# A helical minibinder on the sheet face of a cold-shock domain

The surface this binder covers is an open β-sheet face, with exposed aromatic side chains in the middle and charged loops around the edge. It belongs to a protein containing a cold-shock domain (CSD), and the binder is a 94-residue minibinder.

Target sequence: MGTVKWFNNVRGYGFITRGEGGEDIFVHYRNIRAEGYRSLAEGQSVEFQLQQGDKGLQAEDVVLLLS

Starting binder: SMSLEEKIKRLKEALKELDKQKTAKDLVRELKKTIKRNKGQKHLHSYSLAIDAFEEDGGDEFDSAEAEREFVRQLRRSAKESIRTIIRKLKALL

Here is the predicted structure of the unmutated complex.
Amino acid sequence: MGTVKWFNNVRGYGFITRGEGGEDIFVHYRNIRAEGYRSLAEGQSVEFQLQQGDKGLQAEDVVLLLS
Amino acid sequence: SMSLEEKIKRLKEALKELDKQKTAKDLVRELKKTIKRNKGQKHLHSYSLAIDAFEEDGGDEFDSAEAEREFVRQLRRSAKESIRTIIRKLKALL
């Protein structure tokens, strides 16, 4: 669970935050679970699988949470 | 090897330098330097992924000046917030 910090729809990437003090988590549009849109907006709640890579944290299987 | 106070000073300098950059290319170049100078700060590691993505897409090509300004605003704000978080964590150790 996290919140979209920012996502640039033209470039197709951005970051997710899990709150104060946490590492920012990179998200690429290819890792958004698509039933149509592969875009995110600041402030949206998401679920995702966390991946620890050589270059930091990345999100996979990103799903928007409706509220 | 480097004291906590010197690490904090270097990060505060990075905040000032990020504010000076106006184009996406210059901002990414400055952020790349910041990451290299602060290799021990894992909160900055994932910004390497954003840098790689930026460079892979051909770098500084934008549909409009507005699109470039929005990207620069988003990246600068995000990176600065991460740096401020690191500074707060280091200050807590003093």

Binder helix 3 lies across the target's Y13, F15 and F26, while helix 4 runs past target K5, W6 and N8. All structures here are computed, and every effect on binding is a judgment from a prediction model's assessment of the interface, not a measurement. Each variant is built on the best design so far, the parent, and compared with it.

## Helix 3 and its flanking loops

A50R replaces a binder alanine that rests against target F15 and F26. The variant is a far poorer predicted binder, and the model cannot place it reliably. A long, charged side chain probably has no way to stay solvated among these rings.

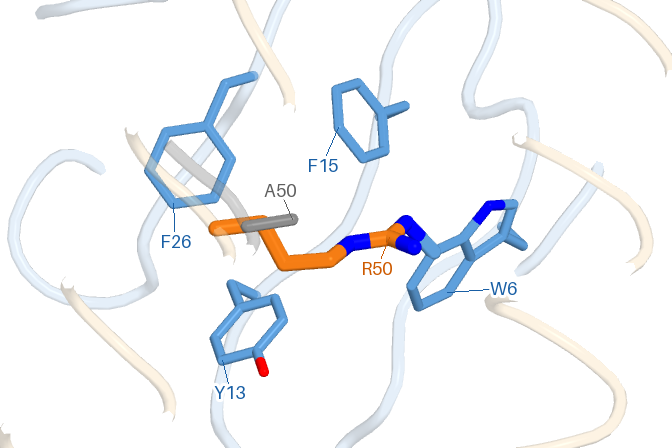
The A50R mutation near target W6, Y13, F15 and F26, with the old side chain gray, the new one orange and target residues blue. Throughout, dashed lines are the polar contacts of just the one model drawn; some don't hold up in repeat predictions, and the text doesn't count them.

K42R and H43Q change the loop before helix 3. Binder K42 grazes target E23, while H43 leans on E23 and hydrogen bonds to the backbone of target G21. Predicted binding is essentially unchanged, so the parent stays. R42 forms a salt bridge with E23, but Q43 only skims the target loop, and binder T85 loses contact with G21. These exposed contacts may simply be worth little.

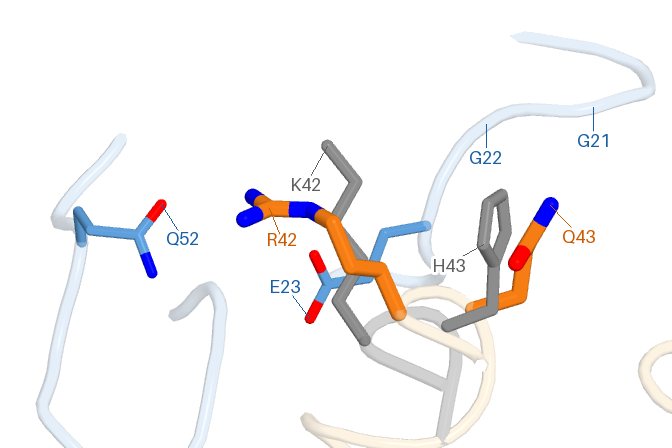
H43Q and K42R beside target G21, G22, E23 and Q52.

Next, S46H is paired with F54Q. Binder S46 hydrogen bonds to the backbone of target D24 and K55. F54 lies against target R11 and uses its own backbone to bond to R11 and Y13. This variant is predicted to bind far more weakly, with no dependable bound structure. Crowding at 46 and the lost ring at 54 are both plausible causes.

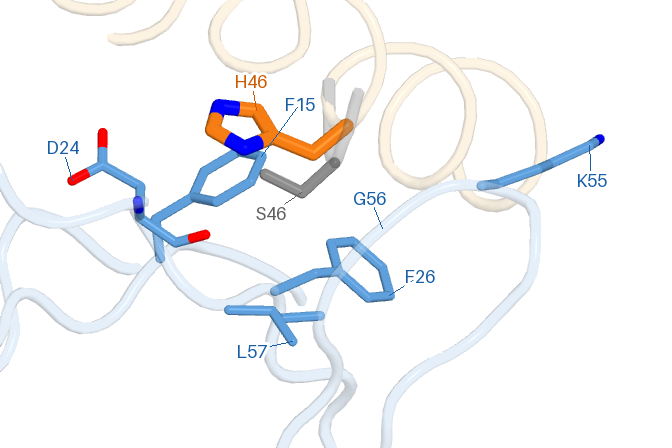
S46H with target F15, D24, F26, K55, G56 and L57.

A50L returns to the binder alanine over target F15 and F26. The result is a better predicted binder, and it becomes the parent. Leucine keeps those contacts and also reaches target W6 and Y13, although binder H43 loses touch with target E23 and Y47 drops its hydrogen bond to target D24. Alanine apparently leaves a hydrophobic hollow underfilled, and leucine occupies it without burying a charge.

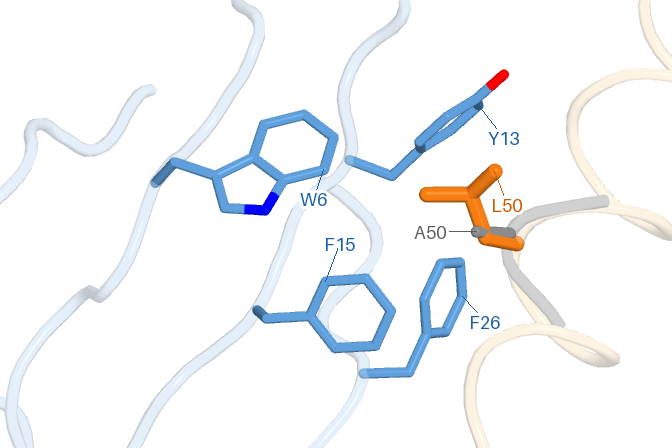
A50L among target W6, Y13, F15 and F26.

D57E and K89P come together. Binder D57, in the loop after helix 3, only brushes target R11 and Y13, and K89 on helix 4 hydrogen bonds to the backbone of target G21. The pair is predicted to bind more tightly, and both mutations are carried forward. E57 lies against target H28 and hydrogen bonds to it, while its backbone bonds to R11 as binder E61 lets go. P89 makes no lasting target contact. Glutamate's extra reach is the natural explanation, but neither mutation is tested alone.

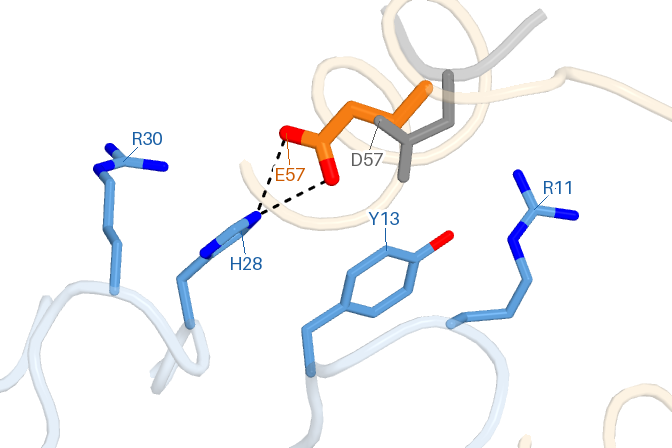
D57E with target R11, Y13, H28 and R30.

L49E and E57H alter the binder leucine that sits against target F26 and K55, and the glutamate just installed by H28. Predicted binding weakens. E49 still touches F26 and K55 but forms no salt bridge, and H57 loses H28 and scarcely reaches target R11. Binder S46 and F54 also shed contacts. The cost could come from a carboxylate beside an aromatic ring, from the lost H28 bond, or from both.

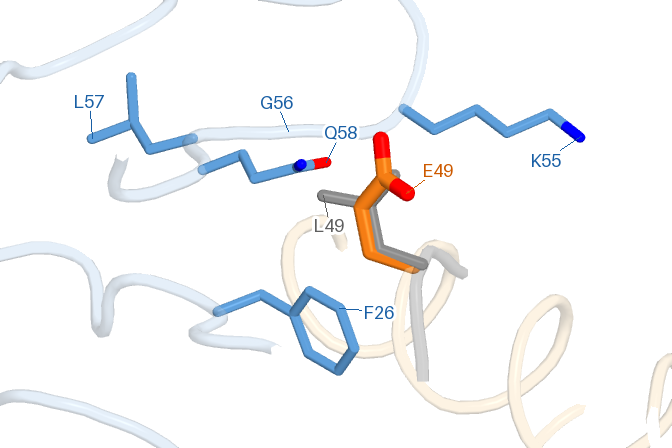
L49E near target F26, K55, G56, L57 and Q58.

S46Y is combined with F62E. In this parent, binder S46 nestles against target F15 and bonds to the backbone of target D24 and L57, while F62 flanks target R11. The variant is a poorer predicted binder. Y46 lies along target E23 and D24 without the serine's hydrogen bonds, and E62 has no steady partner. Binder D63 picks up a salt bridge with R11, but F54 loses its backbone bonds. As with histidine, a ring may be too bulky at 46, though the change at 62 could contribute.

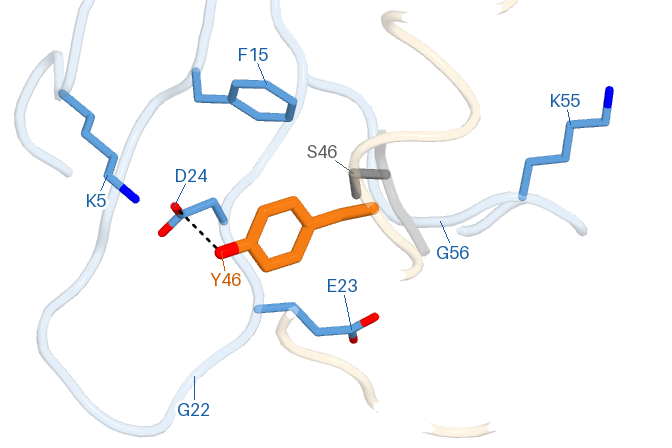
S46Y with target K5, F15, G22, E23, D24, K55 and G56.

K42R now appears alone, replacing a binder lysine that rests on target E23. The variant is predicted to bind about as tightly as the parent and is not kept. Arginine again forms the salt bridge with E23, which probably adds little because it is exposed to water and replaces a residue that was already positive.

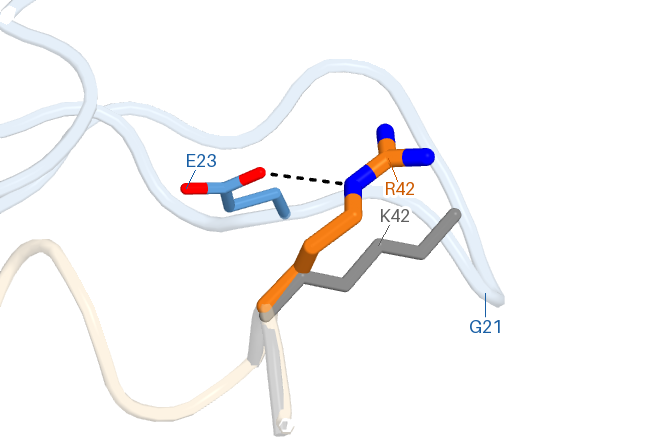
K42R beside target G21 and E23.

## The R11 loop and the aromatic patch

F54M removes the binder ring that lies against target R11, at the position whose backbone bonds to R11 and Y13. On its own, this makes a poorer predicted binder. M54 retains the backbone bond to R11 but loses the packing and the bond to Y13, and binder E57, Q74 and L75 lose contacts too. A flat ring likely supports the arginine, and steadies the nearby backbone, better than a flexible chain does.

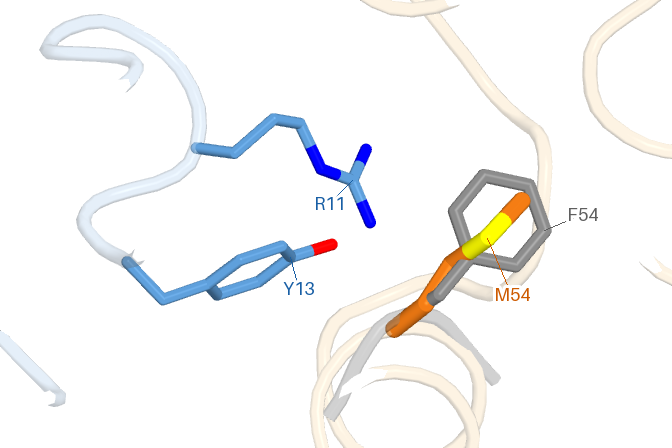
F54M next to target R11 and Y13.

F54V changes the same R11-facing residue, along with T85S at a binder threonine that just grazes target G21. The variant is predicted to bind more weakly. V54 touches target Y13 but loses the backbone bonds, and S85 makes no persistent contact. Binder E57 gains a salt bridge with R11 but no longer lies against target H28. Given the methionine result, the missing ring is the likelier cause.

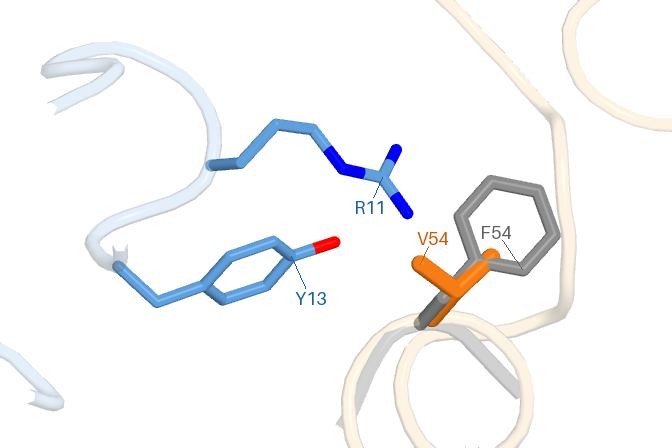
F54V next to target R11 and Y13.

F54D and F71A remove that ring together with binder F71, which covers target N8, R11 and Y13 from helix 4. Predicted binding falls sharply. A71 hardly reaches the target, while D54 hydrogen bonds to Y13 and forms a salt bridge with R11, as do binder D63 and E68. The extra charge pairs apparently cannot replace aromatic packing around this arginine.

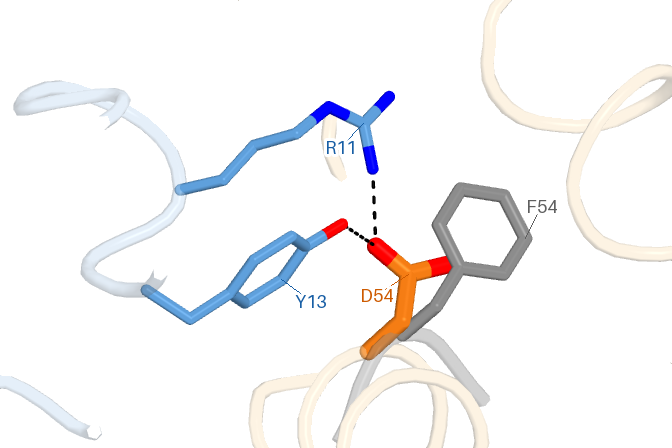
F54D next to target R11 and Y13.

L50Y and Q74I change the binder leucine in the aromatic hollow and a glutamine that lies against target W6 and N8, bonding to N8 and the backbone of F7. This is a much poorer predicted binder, for which the model finds no convincing arrangement. Tyrosine may overfill the space that leucine fits, and isoleucine cannot make glutamine's side-chain hydrogen bonds. Either could be responsible.

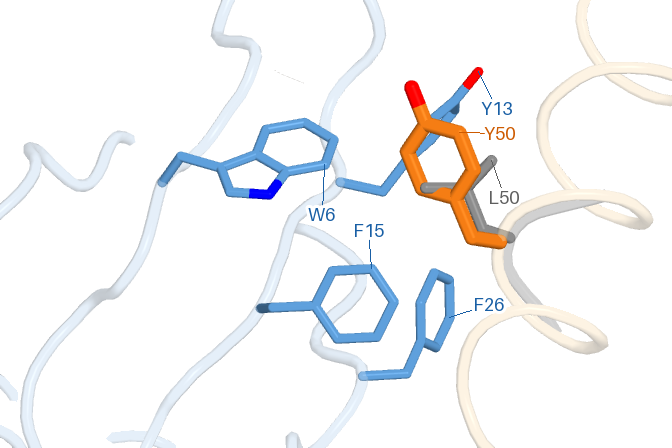
L50Y among target W6, Y13, F15 and F26.

## Around target W6

K42E and L75F replace the binder lysine against target E23 and the leucine against target W6. The variant is predicted to bind more weakly than the parent. Both new side chains make only glancing contact with those partners. E42 brings a negative charge to an acidic loop, and the larger F75 may not fit beside the tryptophan, but their shares cannot be separated.

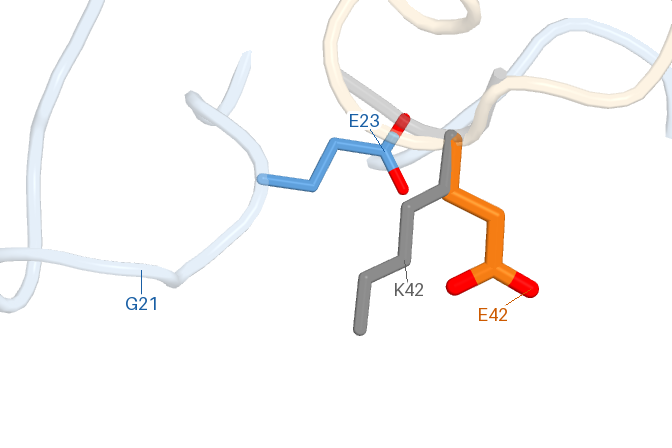
K42E beside target G21 and E23.

Q74T and S78M sit a helical turn apart. Binder Q74 touches target W6 and bonds to F7 and N8, and S78 both touches and hydrogen bonds to W6. Together they give a poorer predicted binder. T74 bonds to W6 but gives up F7 and N8, while M78 spreads over target K5, W6 and F15 without the serine's hydrogen bond. Binder L75 loses contact with W6. The added hydrophobic contact seems not to repay the disturbed polar network.

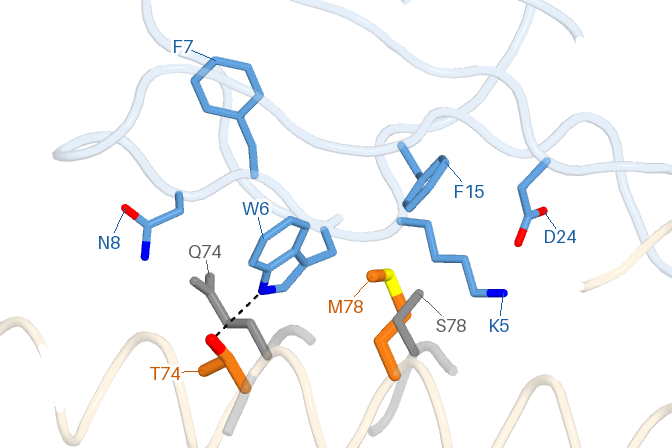
S78M and Q74T with target K5, W6, F7, N8, F15 and D24.

F54K and L75E put charges in place of the binder's hydrophobic contacts with target R11 and W6. The variant is predicted to bind far more weakly, and its position on the target is uncertain. Lysine would face a like charge in R11, and glutamate would be a poor cover for the tryptophan, so both probably hurt.

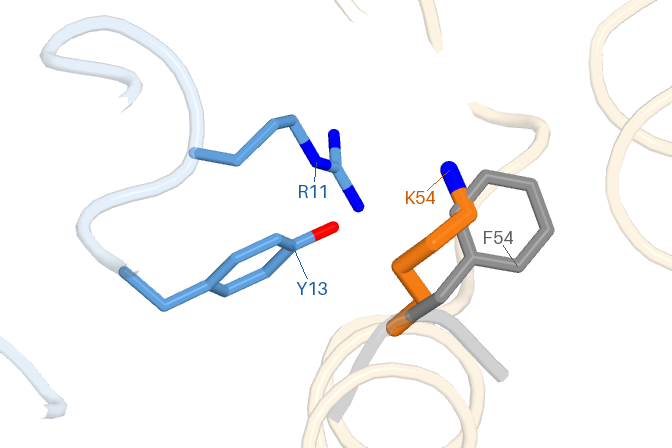
F54K next to target R11 and Y13.

## The acidic loop and the edge of the sheet

H45R and T85K change residues that are only lightly engaged: binder H45 skims target E23, K55 and G56, and T85 skims target G21. The pair makes a better predicted binder and becomes the parent. R45 forms a salt bridge with E23 and lies against G56. K85 pairs with target D24, rests on E20 and bonds to the backbone of G19, although it comes close to the like charge of target K5. Binder S78 and S82 gain bonds to K5. Adding positive charge on both sides of the acidic loop is the likely benefit, though neither mutation can take the credit alone.

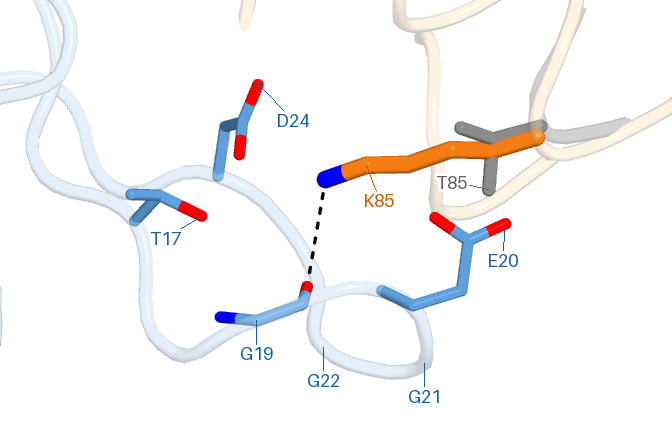
T85K with target T17, G19, E20, G21, G22 and D24.

L49F and A53H enlarge the binder leucine against target F26 and K55 and the alanine against target Y13. Predicted binding stays about level, and the parent is retained. F49 extends to target G56 and Q58, and H53 reaches F26 and hydrogen bonds to target H28. Meanwhile, binder F54 loses its bond to Y13, and E57 loses a salt bridge it makes with target R30 in this parent. Gains and losses may cancel.

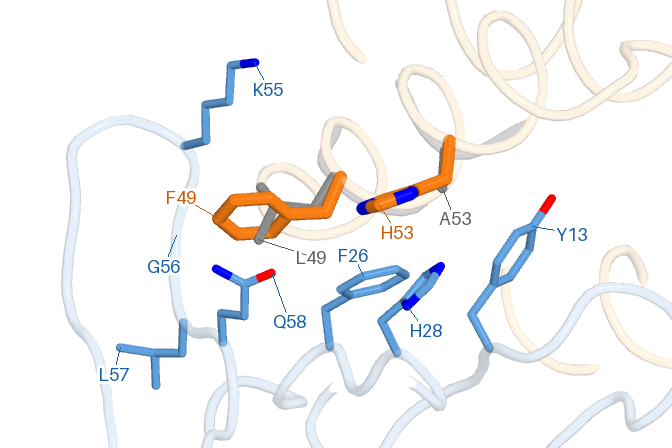
L49F and A53H with target Y13, F26, H28, K55, G56, L57 and Q58.

## What this surface asks of a binder

The best design overall carries H45R, A50L, D57E, T85K and K89P. It is a far better predicted binder than the starting design, and its interface is modelled with confidence.

Final binder: SMSLEEKIKRLKEALKELDKQKTAKDLVRELKKTIKRNKGQKHLRSYSLLIDAFEEEGGDEFDSAEAEREFVRQLRRSAKESIRKIIRPLKALL

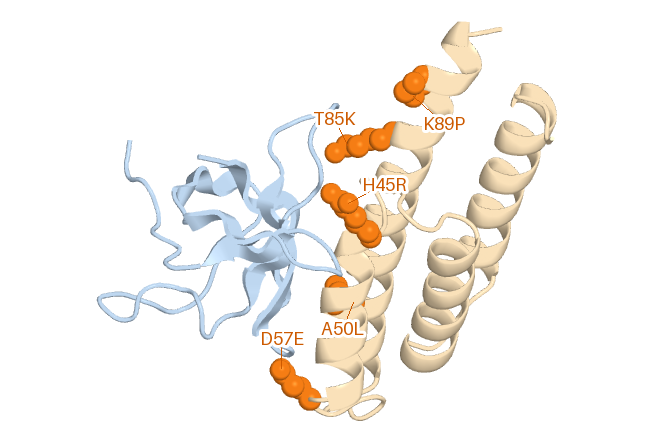
The final complex, with the target pale blue, the binder pale orange and side chains that differ from the start as orange spheres.

The predictions favor a well-fitted hydrophobic center. The clearest evidence is for leucine at binder position 50, among target W6, Y13, F15 and F26, and phenylalanine at 54, against target R11. Paired mutations suggest keeping binder F62 and F71 around R11, L75 on W6, and a hydrophobic residue at 49 over F26.

Around that center, they favor polar side chains of the right length, again judging from pairs: a small serine at binder 46 for the target backbone, Q74 and S78 along target W6 to N8, and glutamate at 57 reaching target H28 and R30. At the rim, long basic residues at binder 45 and 85 suit target E23 and D24, while lysine and arginine do equally well at 42.

The predictions argue against charge in the aromatic center, large rings at binder 46 or 50, and trading the packing around target R11 for salt bridges.